Building a Minibinder for an ArsR Family Transcriptional Regulator

The target is an ArsR family transcriptional regulator from Halomicrobium.

Target sequence: MATQDRGERPNGFGDELERRRFVLHETRLDVLHQILAQPDGVLSVEELLYRNPDETEANLRYHVDELVDRGIVEKIPVPRAKSVDDPPTTFYAVTGEGIALLRAVSMYEEAAVWRSVYEQMERTDRIEAIENLETRPDVDYESRGATAQD

Starting binder, a minibinder of 92 residues: QSKRNKIIFLLIRIIKLIRRSVNKDGEYSKKLRRELAKFFEENGEKAFVDSDEFKKFITEIYKKFSDNSDDFPDEDYDILREKIEELLELLE

Here is the predicted structure of the unmutated complex.
């Protein structure tokens, strides 16, 4: 009686356009490029805030959570490290679906430009320590469809 | 924020403006972004120790955008010019 009145999408083309618009939002696209620009392909919120000095933590977390809810970014909890005071316990990576979506909008190759620029960024002692945490997740980007295009 | 990071973050903003302003066929923007990536791969830390090559590179990029100003809405072109001039000043 009430099993078929919901869940059907009347326009698959429209759903694709909405997904592309979603990922092309400036803050969300920036987050994706920043994560992919990191050599190990993961960032914590603190590392994202460092790269976005004009963003509030609340707004940044909102957009990161939106990316996680849509399956574009993966939220990865890790053990609390002992080597750094109040360390990050959550890291974020781009999913295979996220990479495929970036390719669909021709934005995947942009990450190499961002990597080249961020390699020149100065780190504080704390940011450097976070970048070297043993608790950082080991993400297999090859299995997610990432290739070294640069 | 250190002087170096001011330069880095300003450069990110310029890259984003270029992407926004020349997205018609995309080829011009992709070529310029590849040239920037190549510049840092070839120069690395040296770009910030002796900025003469960096200033030349940025000036050449700006000239290309000045020659193609019709590809920008007037507001975006003015913002891009201001950011490039700010970057050149920081590189002094």
């Amino acid at each position: 009686m009430a099993t078929q009145d919901r869940g059907e999408r009347p326009n698959g083309f429209g759903d694709e356009l909405e997904r592309r618009r979603f990922v092309l939002h400036e803050t969300r696209l920036d987050v994706l490029h920043q994560i992919l620009a990191q050599p190990d392909g993961v960032l914590s919120v603190e590392e994202l805030l460092y790269r976005n000095p004009d963003e509030t933590e609340a707004n940044l977390r909102y957009h990161v959570d939106e990316l996680v809810d849509r399956g574009i970014v993966e939220k990865i909890p890790v053990p609390r490290a002992k080597s750094v005071d109040d360390p990050p316990t959550t890291f974020y990576a781009v999913t295979g679906e996220g990479i495929a979506l970036l390719r669909a909008v021709s934005m995947y190759e942009e990450a190499a430009v961002w990597r080249s620029v961020y390699e020149q960024m100065e780190r504080t002692d704390r940011i450097e320590a976070i970048e070297n945490l043993e608790t950082r997740p080991d993400v297999d980007y090859e299995s997610r469809g990432a290739t070294a295009q640069d | 924020q250190s002087k170096r990071n001011k330069i880095i973050f300003l450069l990110i903003r310029i890259i984003k403006l270029i992407r926004r302003s020349v997205n018609k066929d995309g080829e011009y923007s992709k070529k310029l972004r590849r040239e920037l990536a190549k510049f840092f791969e070839e120069n690395g830390e040296k770009a910030f120790v002796d900025s003469d090559e960096f200033k030349k590179f940025i000036t050449e990029i700006y000239k290309k955008f000045s020659d193609n100003s019709d590809d920008f809405p007037d507001e975006d072109y003015d913002i891009l010019r201001e950011k490039i001039e700010e970057l050149l000043e920081l590189l002094e």

Every structure and every ranking described here comes from computation, not from a laboratory measurement.

1. The first variant carries K16->H/E41->D. K16 sits in the binder's first helix, where it lies against the target's E26, D30 and W114 and forms salt bridges with both acids. E41, in the second helix, has no lasting contact with the target. The variant ranks worse, so the starting design remains the incumbent. H16 still reaches D30, through a hydrogen bond, and touches L29 and W114, but it loses E26 and both salt bridges. Histidine is mostly uncharged at neutral pH, so it is probably a weaker partner for two acids.

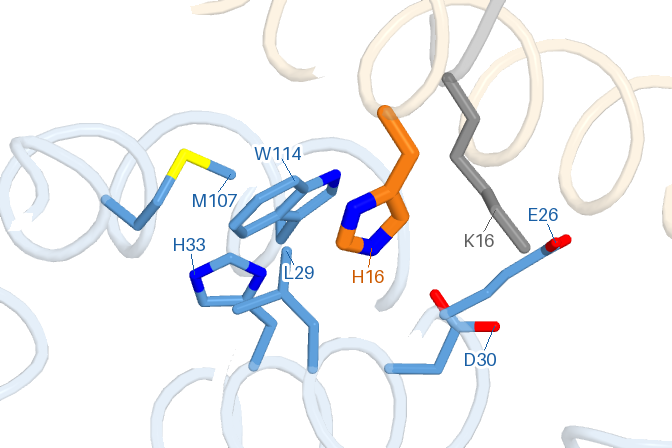
Close-up of K16->H, with the old side chain in gray, the new one in orange and the target's E26, L29, D30, H33, M107 and W114 in blue. Throughout, dashed lines are the polar contacts of just the one model drawn; the text follows the consensus of the predictions, so the two can differ.

2. The next variant combines I15->V/R33->H. I15, in the first helix, only grazes the target's V113 and V117. R33, in the second helix, covers E110 and V113 and pairs its charge with E110. The result is about level with the incumbent, which stays in place. V15 now rests on W114, while H33 touches E110, V113 and W114 without the salt bridge. The added contact with W114 may offset the lost charge pairing.

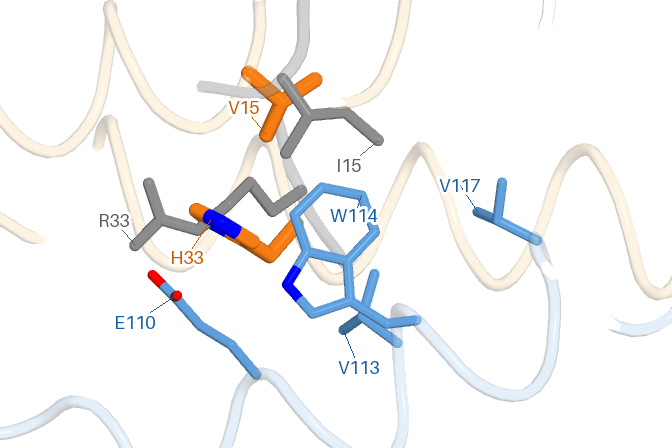
Close-up of R33->H and I15->V, with the target's E110, V113, W114 and V117.

3. Here the substitutions are Q1->D/R4->K, at the start of the binder. Q1 brushes the target's P53. R4 hydrogen-bonds to Q120, at both its side chain and its backbone, and lies along E122. This variant ranks worse and is set aside. K4 keeps only a packing contact with Q120, and D1 comes to sit loosely near E122. Placing one acid near another is a plausible cost, though the pair of edits cannot be separated.

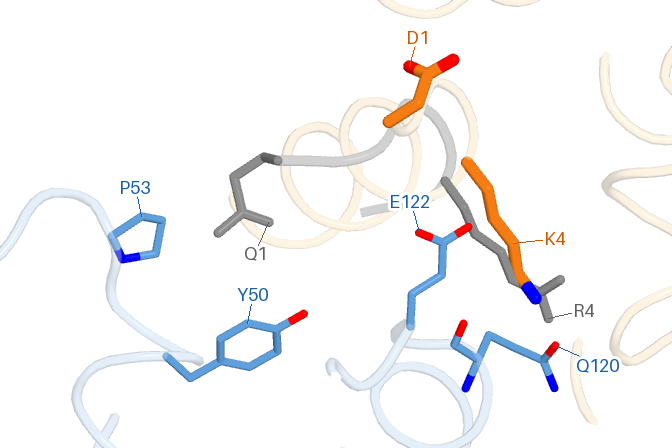
Close-up of R4->K and Q1->D, with the target's Y50, P53, Q120 and E122.

4. S2->R/R4->L changes the same end of the binder. S2 hydrogen-bonds to the target's E122, and R4 makes the Q120 and E122 contacts already described. The variant ranks about the same, and the incumbent is kept. R2 finds no lasting partner and L4 merely skims Q120, yet the whole binder shifts its placement. N5 now hydrogen-bonds to E122's side chain, and V22 and R33 reach M107; these new contacts may make up for the lost ones.

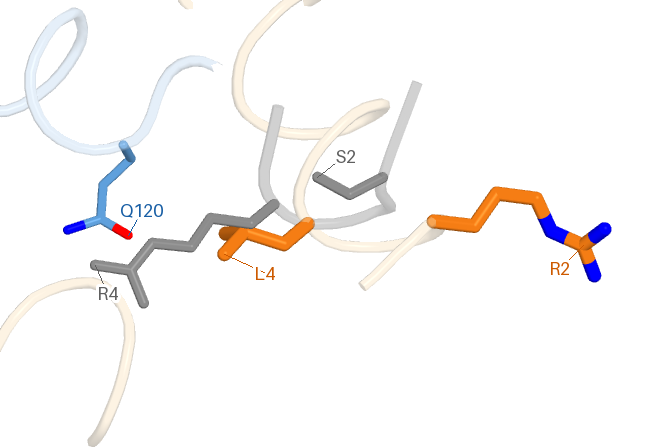
Close-up of R4->L and S2->R, with the old binder laid onto the new pose and the target's Q120 shown.

5. Four substitutions come together in I8->M/K16->V/R33->K/A37->S. I8, in the first helix, nestles against the target's V117, Q120 and M121. K16 and R33 hold their salt bridges, to E26 and D30 and to E110 respectively, and A37 in the second helix just touches S116. The variant ranks far worse. M8 loses Q120, V16 keeps only W114, K33 retains its salt bridge, and S37 touches nothing steadily. Valine has no charge to offer E26 and D30, a likely part of the problem, even though the binder's R13 moves in to pair with both.

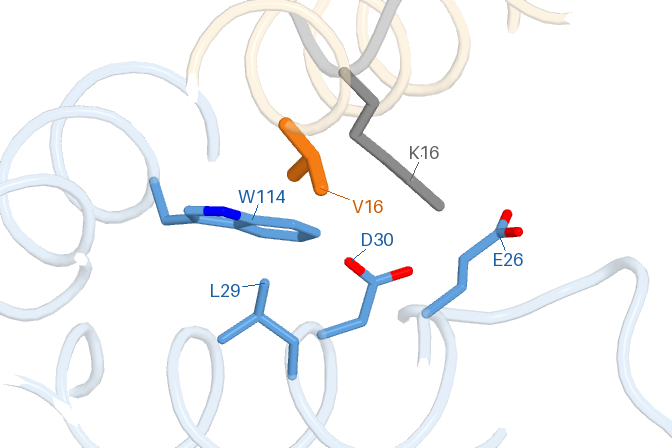
Close-up of K16->V, with the target's E26, L29, D30 and W114.

6. I8->L/L11->I exchanges two greasy side chains of the first helix for others of the same size. I8 has the contacts just listed, and L11 rests on the target's V117. The variant ranks worse. L8 keeps all three of its neighbors, but I11 loses V117. Since size and greasiness hardly change, the difference probably lies in side-chain shape, at one position or both.

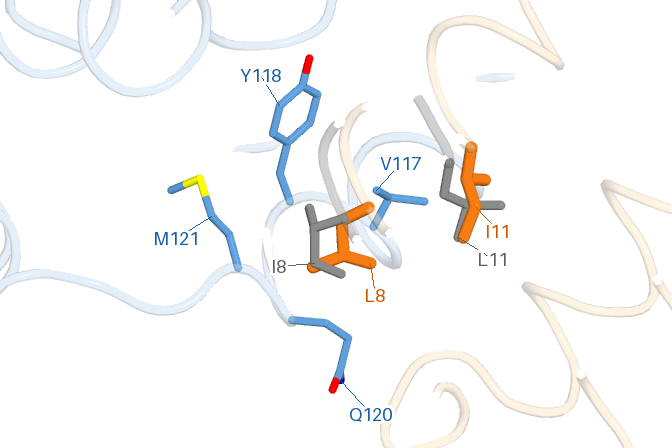
Close-up of I8->L and L11->I, with the target's V117, Y118, Q120 and M121.

7. With L11->F/E45->L, a ring replaces the leucine that rests on the target's V117, and a greasy residue replaces E45, a loop residue that lightly touches Q120. This one also ranks worse. F11 still meets V117 and L45 still skims Q120. Elsewhere, R4 gains a salt bridge with E122, while K16 lets go of E26 and F40 trades Q120 for V113. These contacts do not clearly explain the drop.

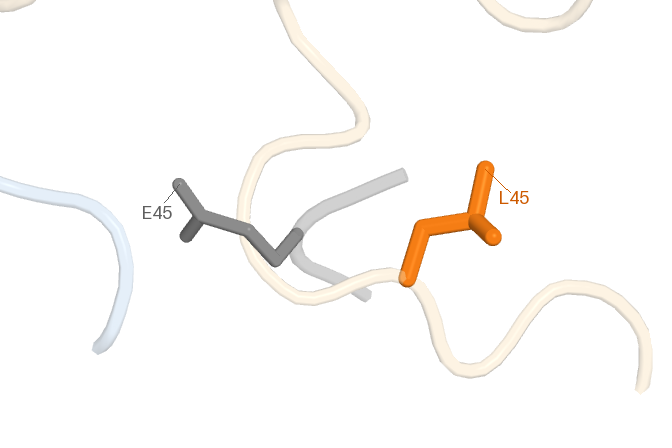
Close-up of E45->L, with the old binder laid onto the new pose and no target residue close enough to be drawn.

8. The set R4->H/N5->R/K16->H/F40->S alters four contact residues. R4 and K16 have the roles given above. N5 hydrogen-bonds to the target's Y50 and to the backbone of E122, and F40, in the second helix, covers V117 and Q120. The variant ranks far worse, and the model no longer places the binder with any confidence, so no new contacts can be read. Serine is much smaller and more polar than phenylalanine, and K16 loses its charge; either could contribute.

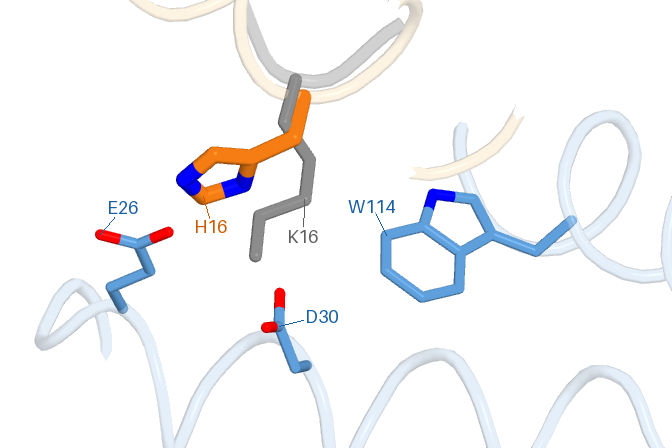
Close-up of K16->H, with the variant laid onto the earlier design's pose and the target's E26, D30 and W114 shown.

9. I8->Y/F40->L/E45->Q/F48->L touches both helices and the loop after them. I8 and F40 have their usual greasy contacts, E45 skims the target's Q120, and F48 rests on that same residue. The variant ranks far worse. Y8 keeps every old contact and adds a hydrogen bond to Q120, but L40 is left with only a backbone hydrogen bond to S116, and L48 hardly meets Q120. Replacing two aromatic rings with smaller leucines probably leaves the surface less well covered.

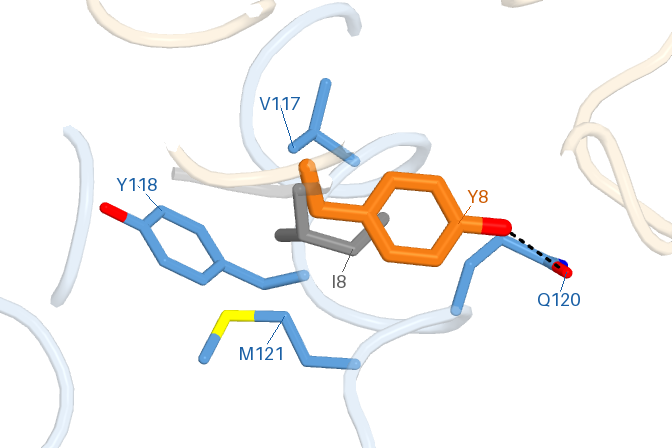
Close-up of I8->Y, with the target's V117, Y118, Q120 and M121.

10. R4->H/R33->K revisits two arginines, one facing the target's Q120 and E122, the other E110 and V113. The outcome is about level, and the incumbent still stands. H4 retains the hydrogen bond to Q120's backbone and its contact with E122, while K33 keeps both its packing and its salt bridge with E110. Preserving the positive charge opposite E110 may be why little changes.

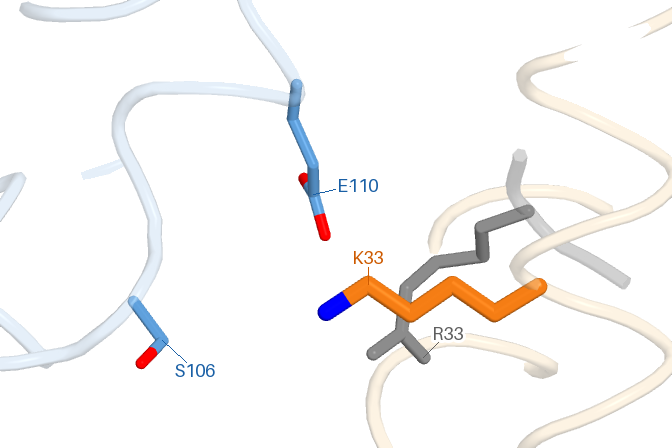
Close-up of R33->K, with the old binder laid onto the new pose and the target's S106 and E110 shown.

11. Larger side chains feature in N5->R/I8->W/I15->Y/F48->Q. N5 bonds to the target's Y50 and E122, I8 fills in beside V117, Q120 and M121, I15 grazes V113 and V117, and F48 rests on Q120. The variant ranks far worse. R5 keeps Y50 but loses E122; W8 gains Y118 and a hydrogen bond to V117's backbone but gives up Q120; Y15 lies against E110, V113 and W114; Q48 only skims Q120. New contacts alone evidently do not help, and the added bulk may be hard to accommodate.

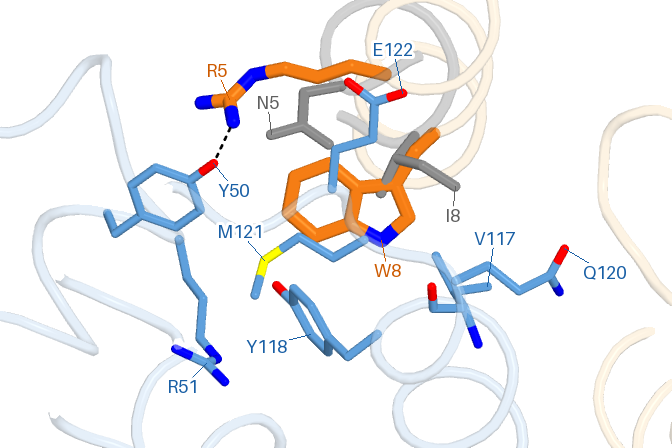
Close-up of I8->W and N5->R, with the target's Y50, R51, V117, Y118, Q120, M121 and E122.

12. L11->M/F40->V changes one greasy residue in each helix. L11 rests on the target's V117, and F40 covers V117 and Q120. This variant ranks better and becomes the incumbent, so M11 and V40 are carried forward. The binder shifts: M11 just brushes V117, and V40 settles against V113 and S116. R19 gains a salt bridge with E26 and a contact with W114, while N5 loses its hydrogen bond to Y50. The smaller valine may permit this new placement, but the two edits are not separated.

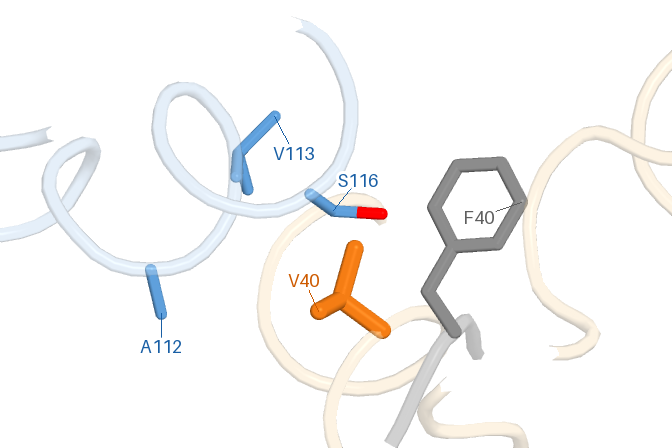
Close-up of F40->V, with the old binder laid onto the new pose and the target's A112, V113 and S116 shown.

13. Starting from the new incumbent, V40->Y/E45->F introduces two rings. V40 lies against the target's V113 and S116, and E45 lightly touches Q120. The variant ranks far worse. Y40 moves to V117, F45 covers Q120, and R19 loses both E26 and W114. Tyrosine is much larger than valine and probably does not fit the same space, though F45 may share the blame.

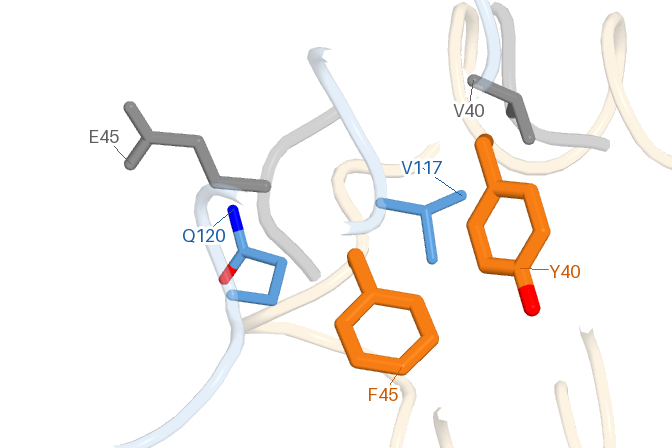
Close-up of V40->Y and E45->F, with the old binder laid onto the new pose and the target's V117 and Q120 shown.

14. R4->Q/N5->I/I8->V/E45->I follows. In the incumbent, R4 and E45 each skim the target's Q120, N5 rests on E122, and I8 sits against V117, Q120 and M121. The variant ranks far worse, and again the model cannot settle on a placement, leaving no contacts to interpret. Isoleucine cannot hydrogen-bond through its side chain as asparagine can, which may matter beside the charged E122.

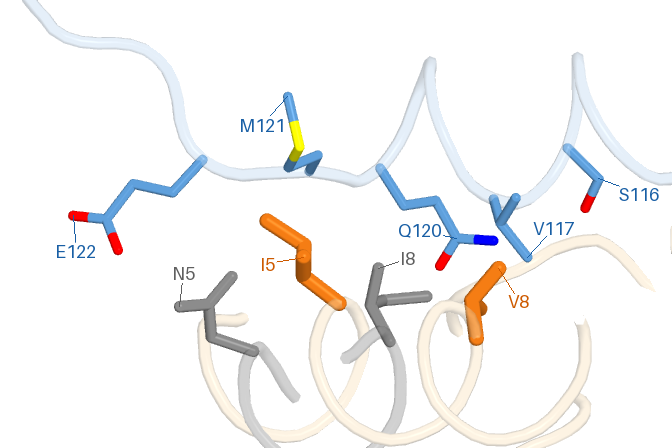
Close-up of N5->I and I8->V, with the variant laid onto the earlier design's pose and the target's S116, V117, Q120, M121 and E122 shown.

15. In I7->L/I15->N/R20->Q/R33->Y, I7 has no steady contact with the target. I15 now lies against V113 and W114, R20 covers E26, and R33 pairs with E110 and hydrogen-bonds to S106's backbone. The variant ranks far worse, with a shifted placement. L7 remains idle, N15 keeps W114 only, Q20 barely meets E26, and Y33 touches and hydrogen-bonds to E110. Two positive charges facing acids are gone, a probable cost.

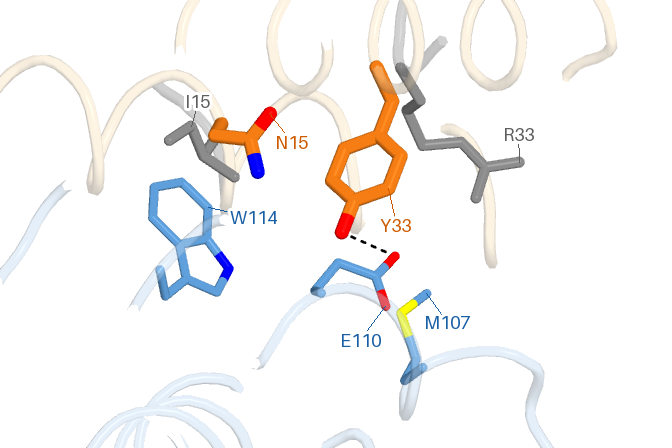
Close-up of R33->Y and I15->N, with the old binder laid onto the new pose and the target's M107, E110 and W114 shown.

16. I12->Q/I15->N/K16->R/N23->L alters four positions along the first helix. I12 rests on the target's V117 and Y118, I15 on V113 and W114, K16 on W114 with a salt bridge to D30, and N23 just touches L24. The variant ranks better, and all four substitutions join the incumbent. Q12 hydrogen-bonds to Y118 and to R51's backbone; N15 hydrogen-bonds to E110; R16 pairs with D30 and E55 and hydrogen-bonds to T27; L23 lies against L24 and M107. Polar groups now meet polar partners and a greasy one meets greasy neighbors, a plausible reason for the gain.

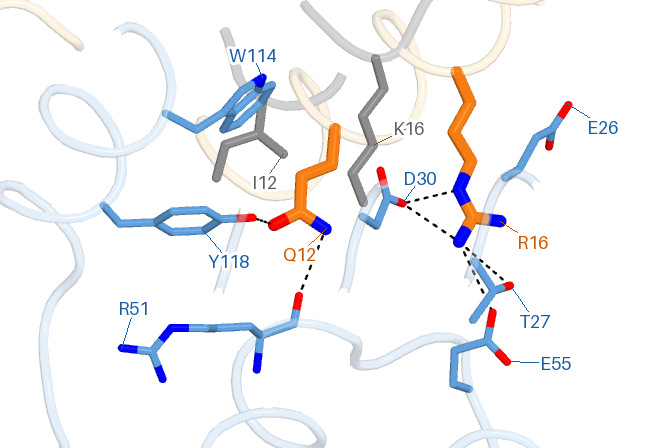
Close-up of K16->R and I12->Q, with the target's E26, T27, D30, R51, E55, W114 and Y118.

17. N5->V/R33->T is tried on this incumbent. N5 again hydrogen-bonds to the target's Y50 and to E122's backbone, and R33 hydrogen-bonds to S106's backbone. The variant ranks far worse and is not adopted. V5 touches only Y50, T33 rests on E110 and V113, and Q12 loses its bond to R51's backbone. Valine's side chain cannot replace asparagine's hydrogen bonds, which probably contributes.

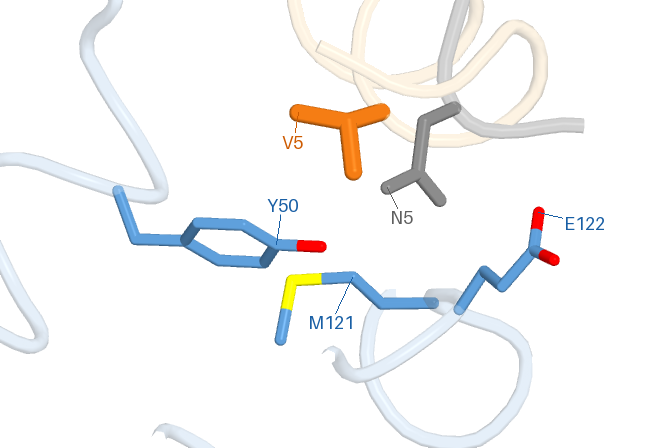
Close-up of N5->V, with the target's Y50, M121 and E122.

The best design overall is therefore the sixteenth variant, which carries L11->M, I12->Q, I15->N, K16->R, N23->L and F40->V and ranks far better than the starting binder.

Final binder: QSKRNKIIFLMQRINRLIRRSVLKDGEYSKKLRRELAKFVEENGEKAFVDSDEFKKFITEIYKKFSDNSDDFPDEDYDILREKIEELLELLE

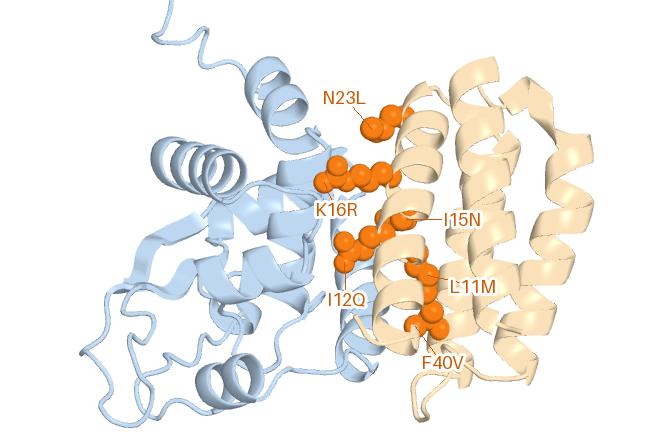
The whole final complex, with the target in pale blue, the binder in pale orange and the side chains that differ from the start as orange spheres.

What this target wants from a binder

The predictions favor a first helix that carries most of the interface. At position 16 they favor a positive charge facing the target's E26, D30 and E55: arginine belongs to the best set, while every set with histidine or valine there falls behind. R13, R19 and R20 add charge pairings with the same acidic region. Position 5 favors asparagine, since arginine, isoleucine and valine all appear only in much poorer sets. Position 8 favors isoleucine beside V117, Y118, Q120 and M121; none of its five replacements comes with a gain.

Glutamine at 12, asparagine at 15 and leucine at 23 arrive together in a better set, so their separate worth is unknown, and asparagine at 15 also appears in a much poorer one. In the second helix, valine at 40 is favored alongside methionine at 11, while serine, leucine and tyrosine at 40 accompany large losses. Position 33 tolerates histidine or lysine in some pairings, but tyrosine and threonine fare badly in theirs. Position 4 is also fairly forgiving, and F48 is best kept until it is tested alone.

What the predictions advise against is removing positive charge opposite the acids, giving up asparagine's hydrogen bonds at 5, or forcing large rings into positions 8, 15 and 40. More contacts do not by themselves mean a better predicted binder.